Engineer: The target, an archaeal nascent polypeptide-associated complex protein, has an aspartate in a loop at an otherwise mostly helical site. The binder is a nanobody, and each chain is numbered sequentially.

Target: MMQRMGLSMDALSDVQNVIIKTSSKEITIEEPEVAVMEMQGQKIFQVTGGMISEKAVERKITIPEEDVRLVADQTSKSPEEARKALEQCEGDLAKAILLLQS

Starting binder: QVQLQESGGGLVQAGGSLRLSCAASGSGFTIIERGWYRQAPGKQRELVAAITSSGRLYYANSVKGRFTISRDNAANTVYLQMNSLKPEDTAVYYCNVIIRDVDGRKSSYWGQGTQVTVSS

Analyst: That aspartate is the target's Asp92, next to a largely nonpolar stretch of Leu93, Ala94, Ile97 and Leu98. The site also includes Glu66, Asp67, Leu70 and Gln74. All structures and binding outcomes here are computed, not measured. Each trial is compared with the reference, the best design so far.

Engineer: In CDR3, the binder's Asn96 hydrogen-bonds to the target's Gln74, and its Ile98 rests against the target's Leu93. With p.Asn96Leu and p.Ile98His, would binding get stronger?

Analyst: No, it is predicted to weaken sharply, with no reliable placement on the target. Leucine cannot make the side-chain hydrogen bond, and histidine is more polar than isoleucine. Either could be responsible.

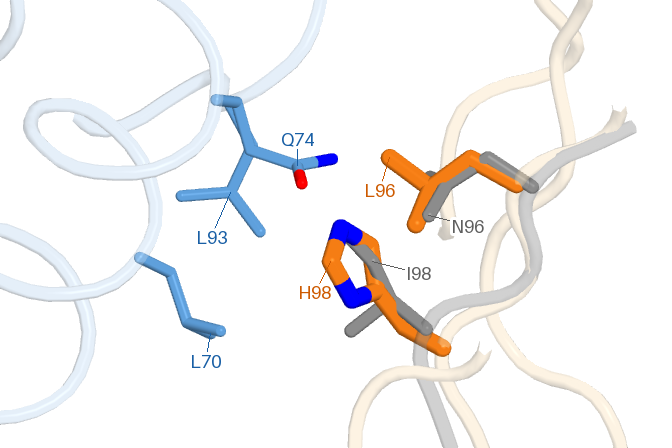
The p.Asn96Leu and p.Ile98His variant is laid onto the earlier pose near the target's Leu70, Gln74 and Leu93, with old side chains gray, new ones orange and target residues blue. Here and below, any dashes link polar atoms that lie close in one sampled model; the text counts only contacts that most of the models share.

Engineer: The binder's Tyr58, in CDR2, hydrogen-bonds to Asp92 and lies against it and the target's Ala94, Lys95 and Leu98. The binder's Ser108, in CDR3, hydrogen-bonds to Gln74. After p.Tyr58Trp and p.Ser108Leu, how well does it bind?

Analyst: Probably far less well, and the modelled arrangement is uncertain. Both changes remove a hydroxyl and add bulk, so their effects cannot be separated.

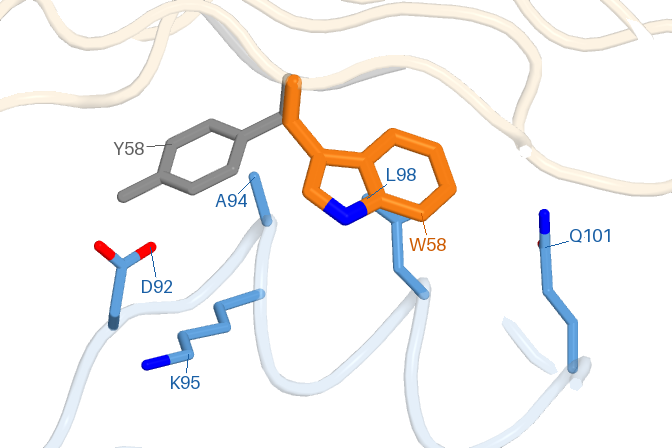
The change p.Tyr58Trp is laid onto the earlier pose beside the target's Asp92, Ala94, Lys95 and Leu98.

Engineer: How should p.Asn96Asp alone rank, given that asparagine's bond to Gln74?

Analyst: Far below the reference in predicted binding, with no dependable complex. Aspartate keeps the shape but cannot donate a hydrogen bond, and it adds a charge that may be costly to bury.

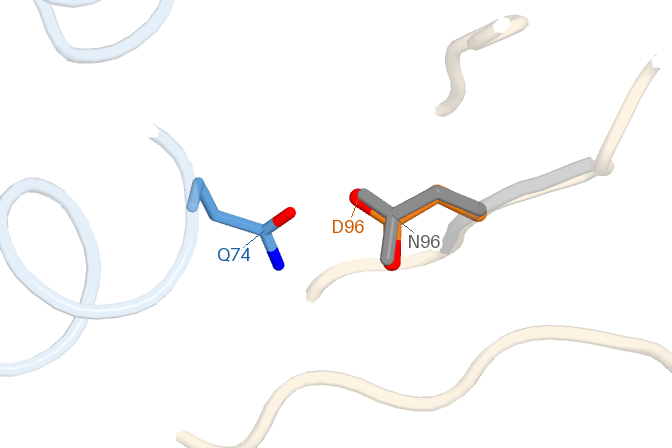
The change p.Asn96Asp is shown with the target's Gln74.

Engineer: What happens if we go with p.Tyr58Val, replacing the side chain that spans Asp92, Ala94, Lys95 and Leu98?

Analyst: Predicted binding gets much weaker, and the binder finds no clear position. Valine has neither the ring nor the hydroxyl, so a nonpolar side chain alone seems insufficient.

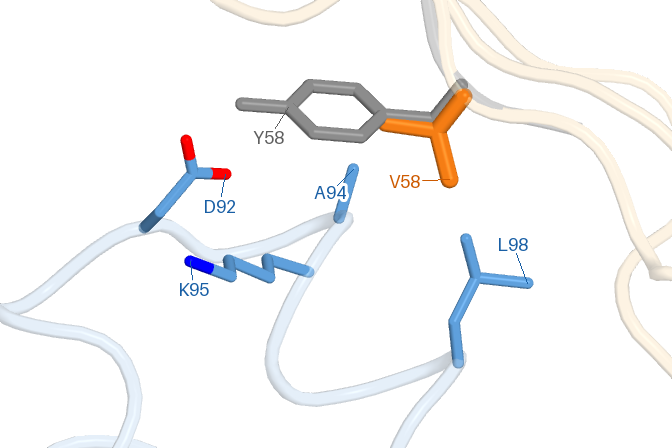
The change p.Tyr58Val is laid onto the earlier pose by the target's Asp92, Ala94, Lys95 and Leu98.

Engineer: If we introduce p.Ile98Val and p.Ser108Thr, at the binder's contacts with Leu93 and Gln74, should we expect improvement?

Analyst: No, expect a steep decline, with the docking left in doubt. Valine is a carbon shorter, and threonine keeps the hydroxyl but adds a methyl. The fit may be tight at one or both positions.

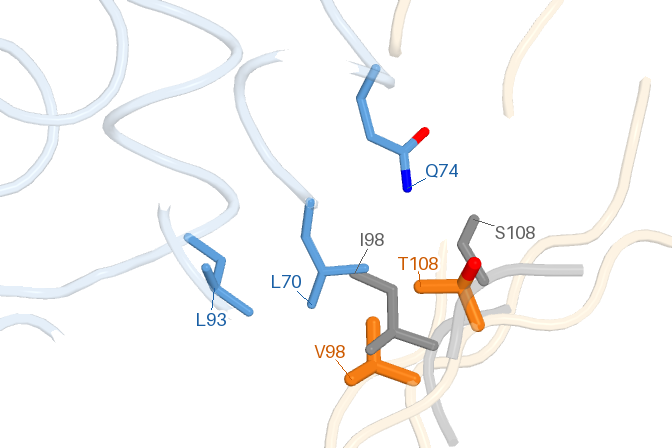
The changes p.Ile98Val and p.Ser108Thr appear with the target's Leu70, Gln74 and Leu93.

Engineer: At those same contacts, would p.Ile98Glu with p.Ser108Thr strengthen binding?

Analyst: No, it is predicted to weaken greatly, again without a trustworthy complex. A carboxylate is a poor partner for Leu93, but both pairs share the threonine, which could account for both results.

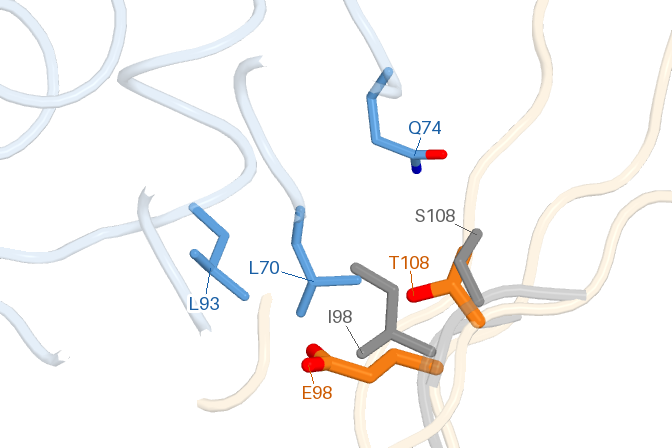
The p.Ile98Glu and p.Ser108Thr variant is laid onto the earlier pose near the target's Leu70, Gln74 and Leu93.

Engineer: The binder's Tyr58 covers the patch around Asp92, and its Ile98 meets Leu93. How well does it bind after p.Tyr58Asp and p.Ile98Gly?

Analyst: Probably much less well, as no convincing arrangement emerges. Aspartate would bring a negative charge toward Asp92, while glycine leaves no side chain to meet Leu93. Both may contribute.

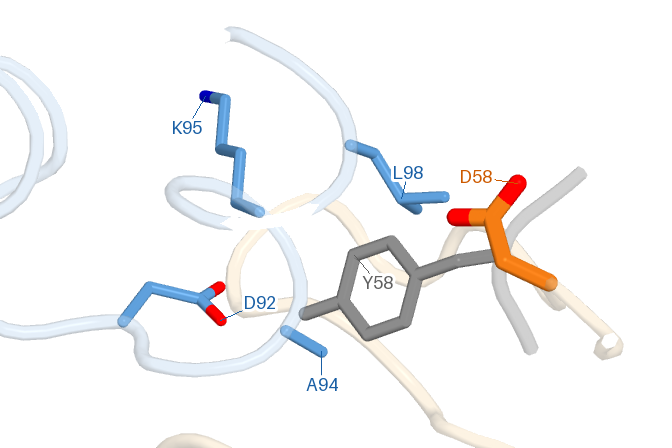
The change p.Tyr58Asp is shown with the target's Asp92, Ala94, Lys95 and Leu98.

Engineer: The binder's Tyr59 only grazes the target's Leu98. Where does p.Tyr59His rank when paired with p.Ile98Arg at the Leu93 contact?

Analyst: Far below the reference in the predictions, with its placement unresolved. A long, charged arginine beside Leu93 is a plausible cause, though the histidine is not ruled out.

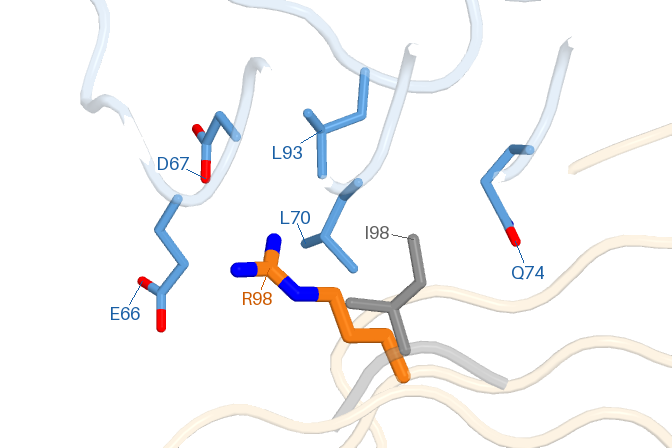
The change p.Ile98Arg is laid onto the earlier pose among the target's Glu66, Asp67, Leu70, Gln74 and Leu93.

Engineer: The binder's Asn96 bonds to Gln74, and its Ser107 brushes the target's Leu70. What happens with p.Asn96Gln and p.Ser107Trp?

Analyst: Predicted binding drops sharply, and the geometry is too uncertain to read. Glutamine's extra carbon may misplace the amide, or tryptophan may crowd the interface.

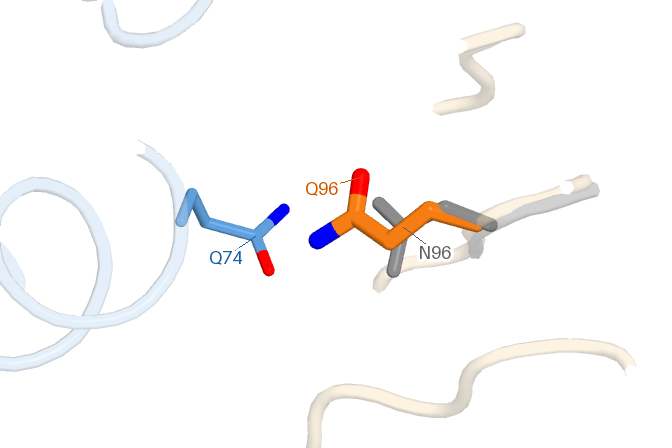
The change p.Asn96Gln is laid onto the earlier pose beside the target's Gln74.

Engineer: The binder's Arg56, in CDR2, forms a salt bridge with Asp92. Should we expect improvement from p.Arg56Pro?

Analyst: No, expect a large decline, with no credible docking. Proline removes the charge, but it also restricts the backbone and may distort the loop leading to Tyr58. The lost bridge need not be the cause.

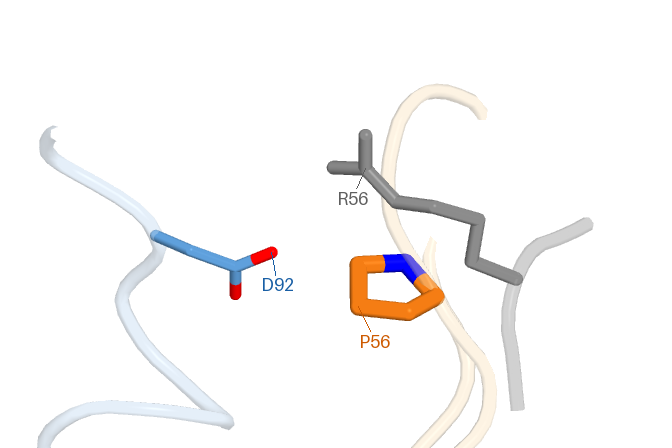
The change p.Arg56Pro is laid onto the earlier pose near the target's Asp92.

Engineer: The binder's Glu33, in CDR1, sits near the like-charged Asp92, and its Arg105, in CDR3, skims Glu66. With p.Glu33Leu and p.Arg105His, would binding get stronger?

Analyst: Yes, it is predicted to get stronger, and this pair becomes the reference. Leu33 nestles against Ala94, while His105 still only skims Glu66. Trading repulsion for a nonpolar contact is the likely reason, though neither change is isolated. The gain comes even though the binder's Arg56 loses its salt bridge, its Leu47 leaves Ala94 and its Lys106 leaves Leu70.

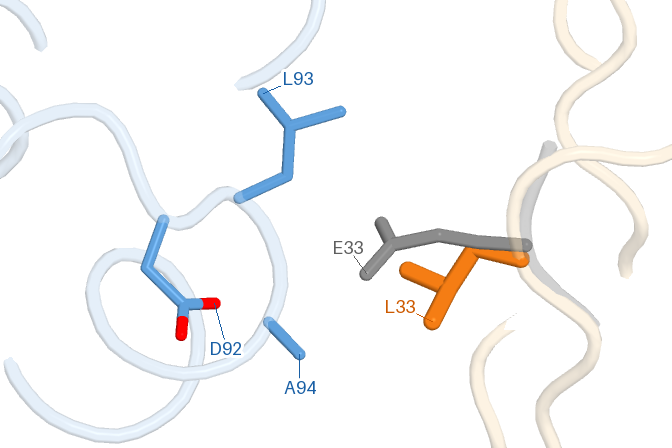
The change p.Glu33Leu is shown with the target's Asp92, Leu93 and Ala94.

Engineer: In this reference, Asn96 still bonds to Gln74. After p.Asn96Gly, how well does it bind?

Analyst: Probably far less well, with no well-defined complex. Glycine removes the amide and loosens the backbone. Together with the aspartate result, this suggests the position needs a neutral hydrogen-bonding group of the right reach.

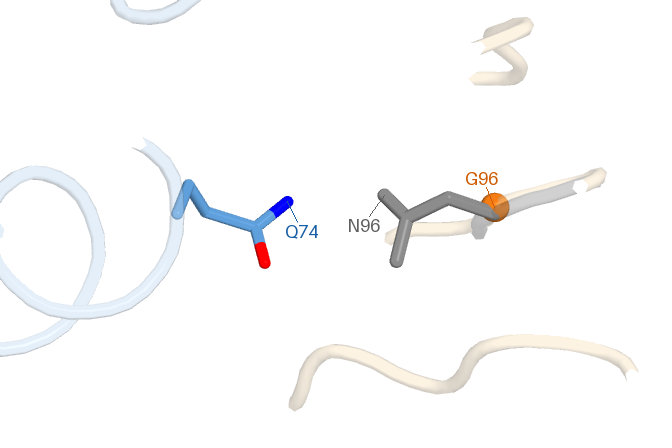
The change p.Asn96Gly is laid onto the earlier pose by the target's Gln74.

Engineer: The binder's Arg56 now has no lasting contact with the target. How should p.Arg56Lys rank?

Analyst: Above the reference in predicted binding, so it is carried forward. Lys56 forms a salt bridge with Asp92, and the binder's Lys106 regains Leu70. Both arginine and lysine are positive, so lysine's smaller tip may simply fit this arrangement better.

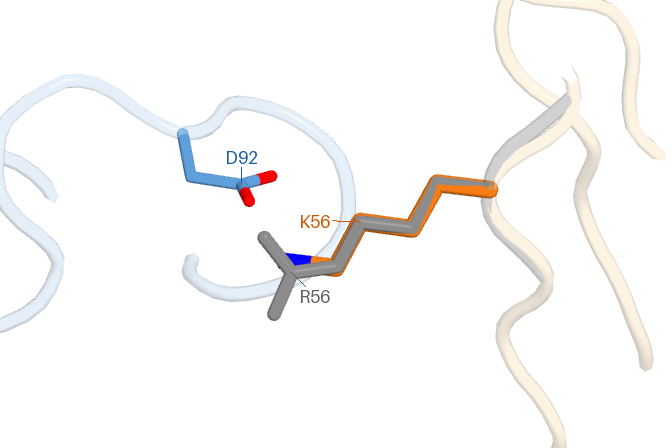
The change p.Arg56Lys appears with the target's Asp92.

Engineer: Neither the binder's Arg34, in CDR1, nor its Asp103, in CDR3, holds a steady target contact. What happens with p.Arg34Met and p.Asp103Tyr?

Analyst: Nothing really; predicted binding is roughly unchanged, and the reference stays. Neither new side chain engages the target, which probably explains it.

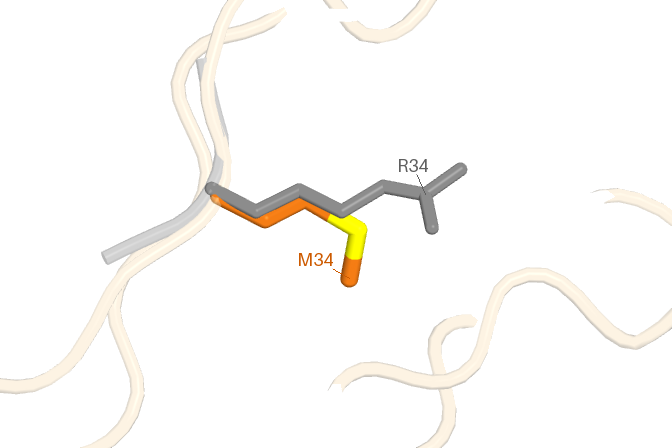
The change p.Arg34Met is shown, with no target residue close enough to draw.

Engineer: The binder's Ala50, in CDR2, lightly touches Ala94. If we introduce p.Ala50Lys, should we expect improvement?

Analyst: No, expect a large decline. Lys50 reaches the target's Ile97 and Leu98, but the binder shifts. Its framework Leu47 loses contact with those same residues, along with its backbone hydrogen bond to the target's Gln101. The long, charged side chain appears to displace a better nonpolar partner.

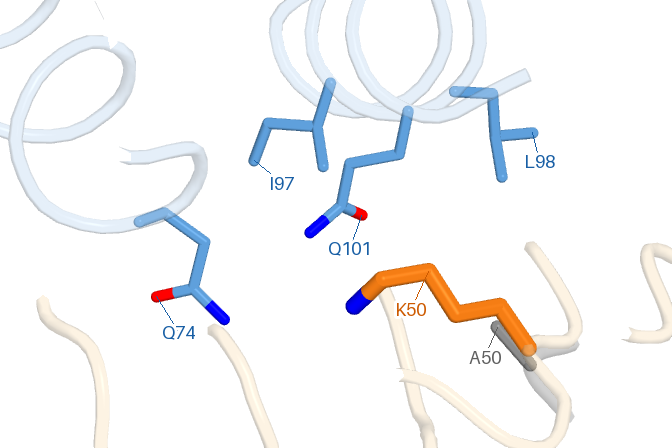
For p.Ala50Lys, the old binder is laid onto the new pose, with the target's Gln74, Ile97, Leu98 and Gln101.

Engineer: The binder's Thr30, in CDR1, has no persistent target contact. Would p.Thr30Ser strengthen binding?

Analyst: No, predicted binding stays about the same, and the change is not kept. Serine doesn't engage the target either, so the missing methyl presumably matters little.

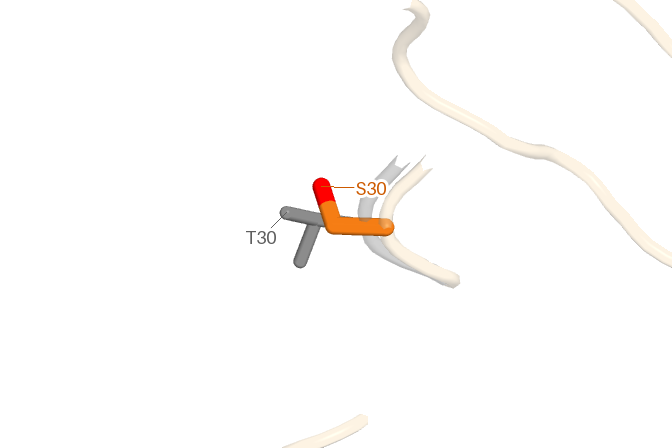
The change p.Thr30Ser is shown, with no target residue near enough to include.

Engineer: The binder's Tyr58 still bonds to Asp92 and covers its neighbors, while Tyr59 grazes the target's Leu98. How well does it bind after p.Tyr58Leu and p.Tyr59Trp?

Analyst: Probably much less well. Leu58 keeps the contacts with Ala94, Lys95 and Leu98 but loses Asp92 altogether, and Trp59 remains marginal. That points to tyrosine's reach to Asp92, consistent with the other replacements at 58, though Trp59 may share the cost.

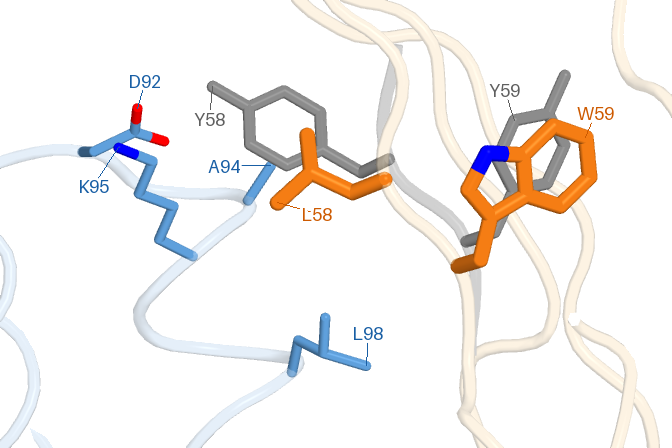
The changes p.Tyr58Leu and p.Tyr59Trp appear with the target's Asp92, Ala94, Lys95 and Leu98.

Engineer: How should p.Asp103Tyr rank by itself, where the binder's aspartate has no regular target contact?

Analyst: Level with the reference in the predictions, so it is left out. Tyrosine finds no steady partner either, suggesting that the earlier pairing with p.Arg34Met hides no large opposing effects.

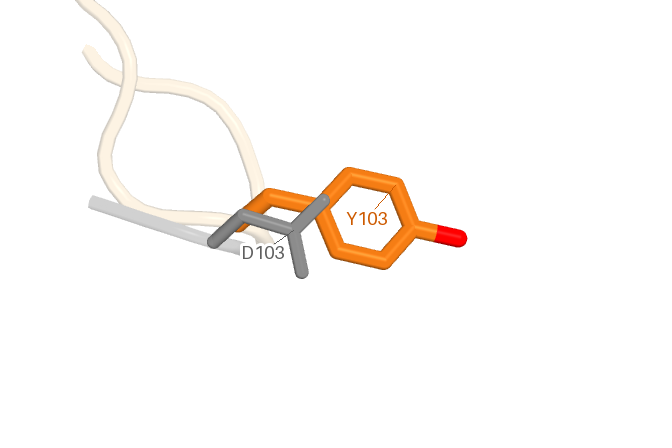
The change p.Asp103Tyr is shown, with no target residue within drawing range.

Engineer: Which design is best overall?

Analyst: The one carrying p.Glu33Leu, p.Arg56Lys and p.Arg105His. It is predicted to bind far better than the start, with moderate confidence in the modelled interface.

Final binder: QVQLQESGGGLVQAGGSLRLSCAASGSGFTIILRGWYRQAPGKQRELVAAITSSGKLYYANSVKGRFTISRDNAANTVYLQMNSLKPEDTAVYYCNVIIRDVDGHKSSYWGQGTQVTVSS

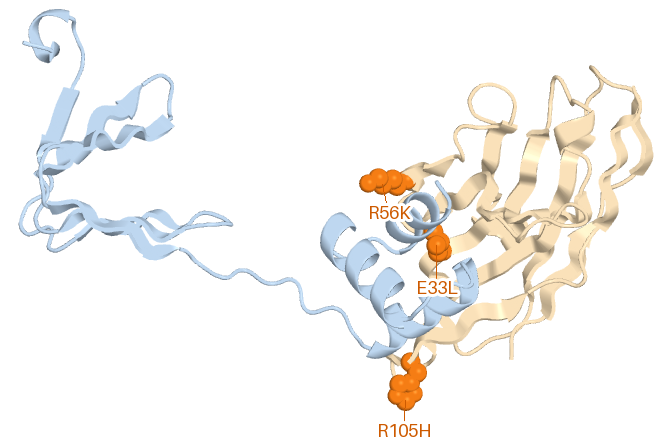
The whole final complex has the target in pale blue, the binder in pale orange and the side chains that differ from the start as orange spheres.

Engineer: So what does this target want from a binder?

Analyst: Around the target's Asp92, the predictions favor tyrosine at binder position 58, supplying both a hydrogen bond and a broad ring, and lysine at 56 for the salt bridge. They also favor leucine at 33 against Ala94, though that change comes paired with His105. The binder's Leu47 covers the target's Ile97 and Leu98, and a small residue at 50 seems to leave it room.

At the target's Gln74, they favor the neutral hydrogen-bonding side chains of the binder's Tyr37, Asn96 and Ser108, with Trp110 lying alongside. The binder's Lys106 pairs with Asp67, bonds to Glu66 through the backbone and rests against Leu70. Of these, only Asn96 is changed on its own.

The predictions argue against acidic side chains near Asp92, proline at 56, lysine at 50, and replacing Asn96 or Tyr58. The binder's Ile98 and Ser108 look safest left alone, though the evidence comes only from paired changes and Ile98 is not among the final design's main contacts. The changes at 30, 34 and 103, which make no steady target contact, bring no predicted gain.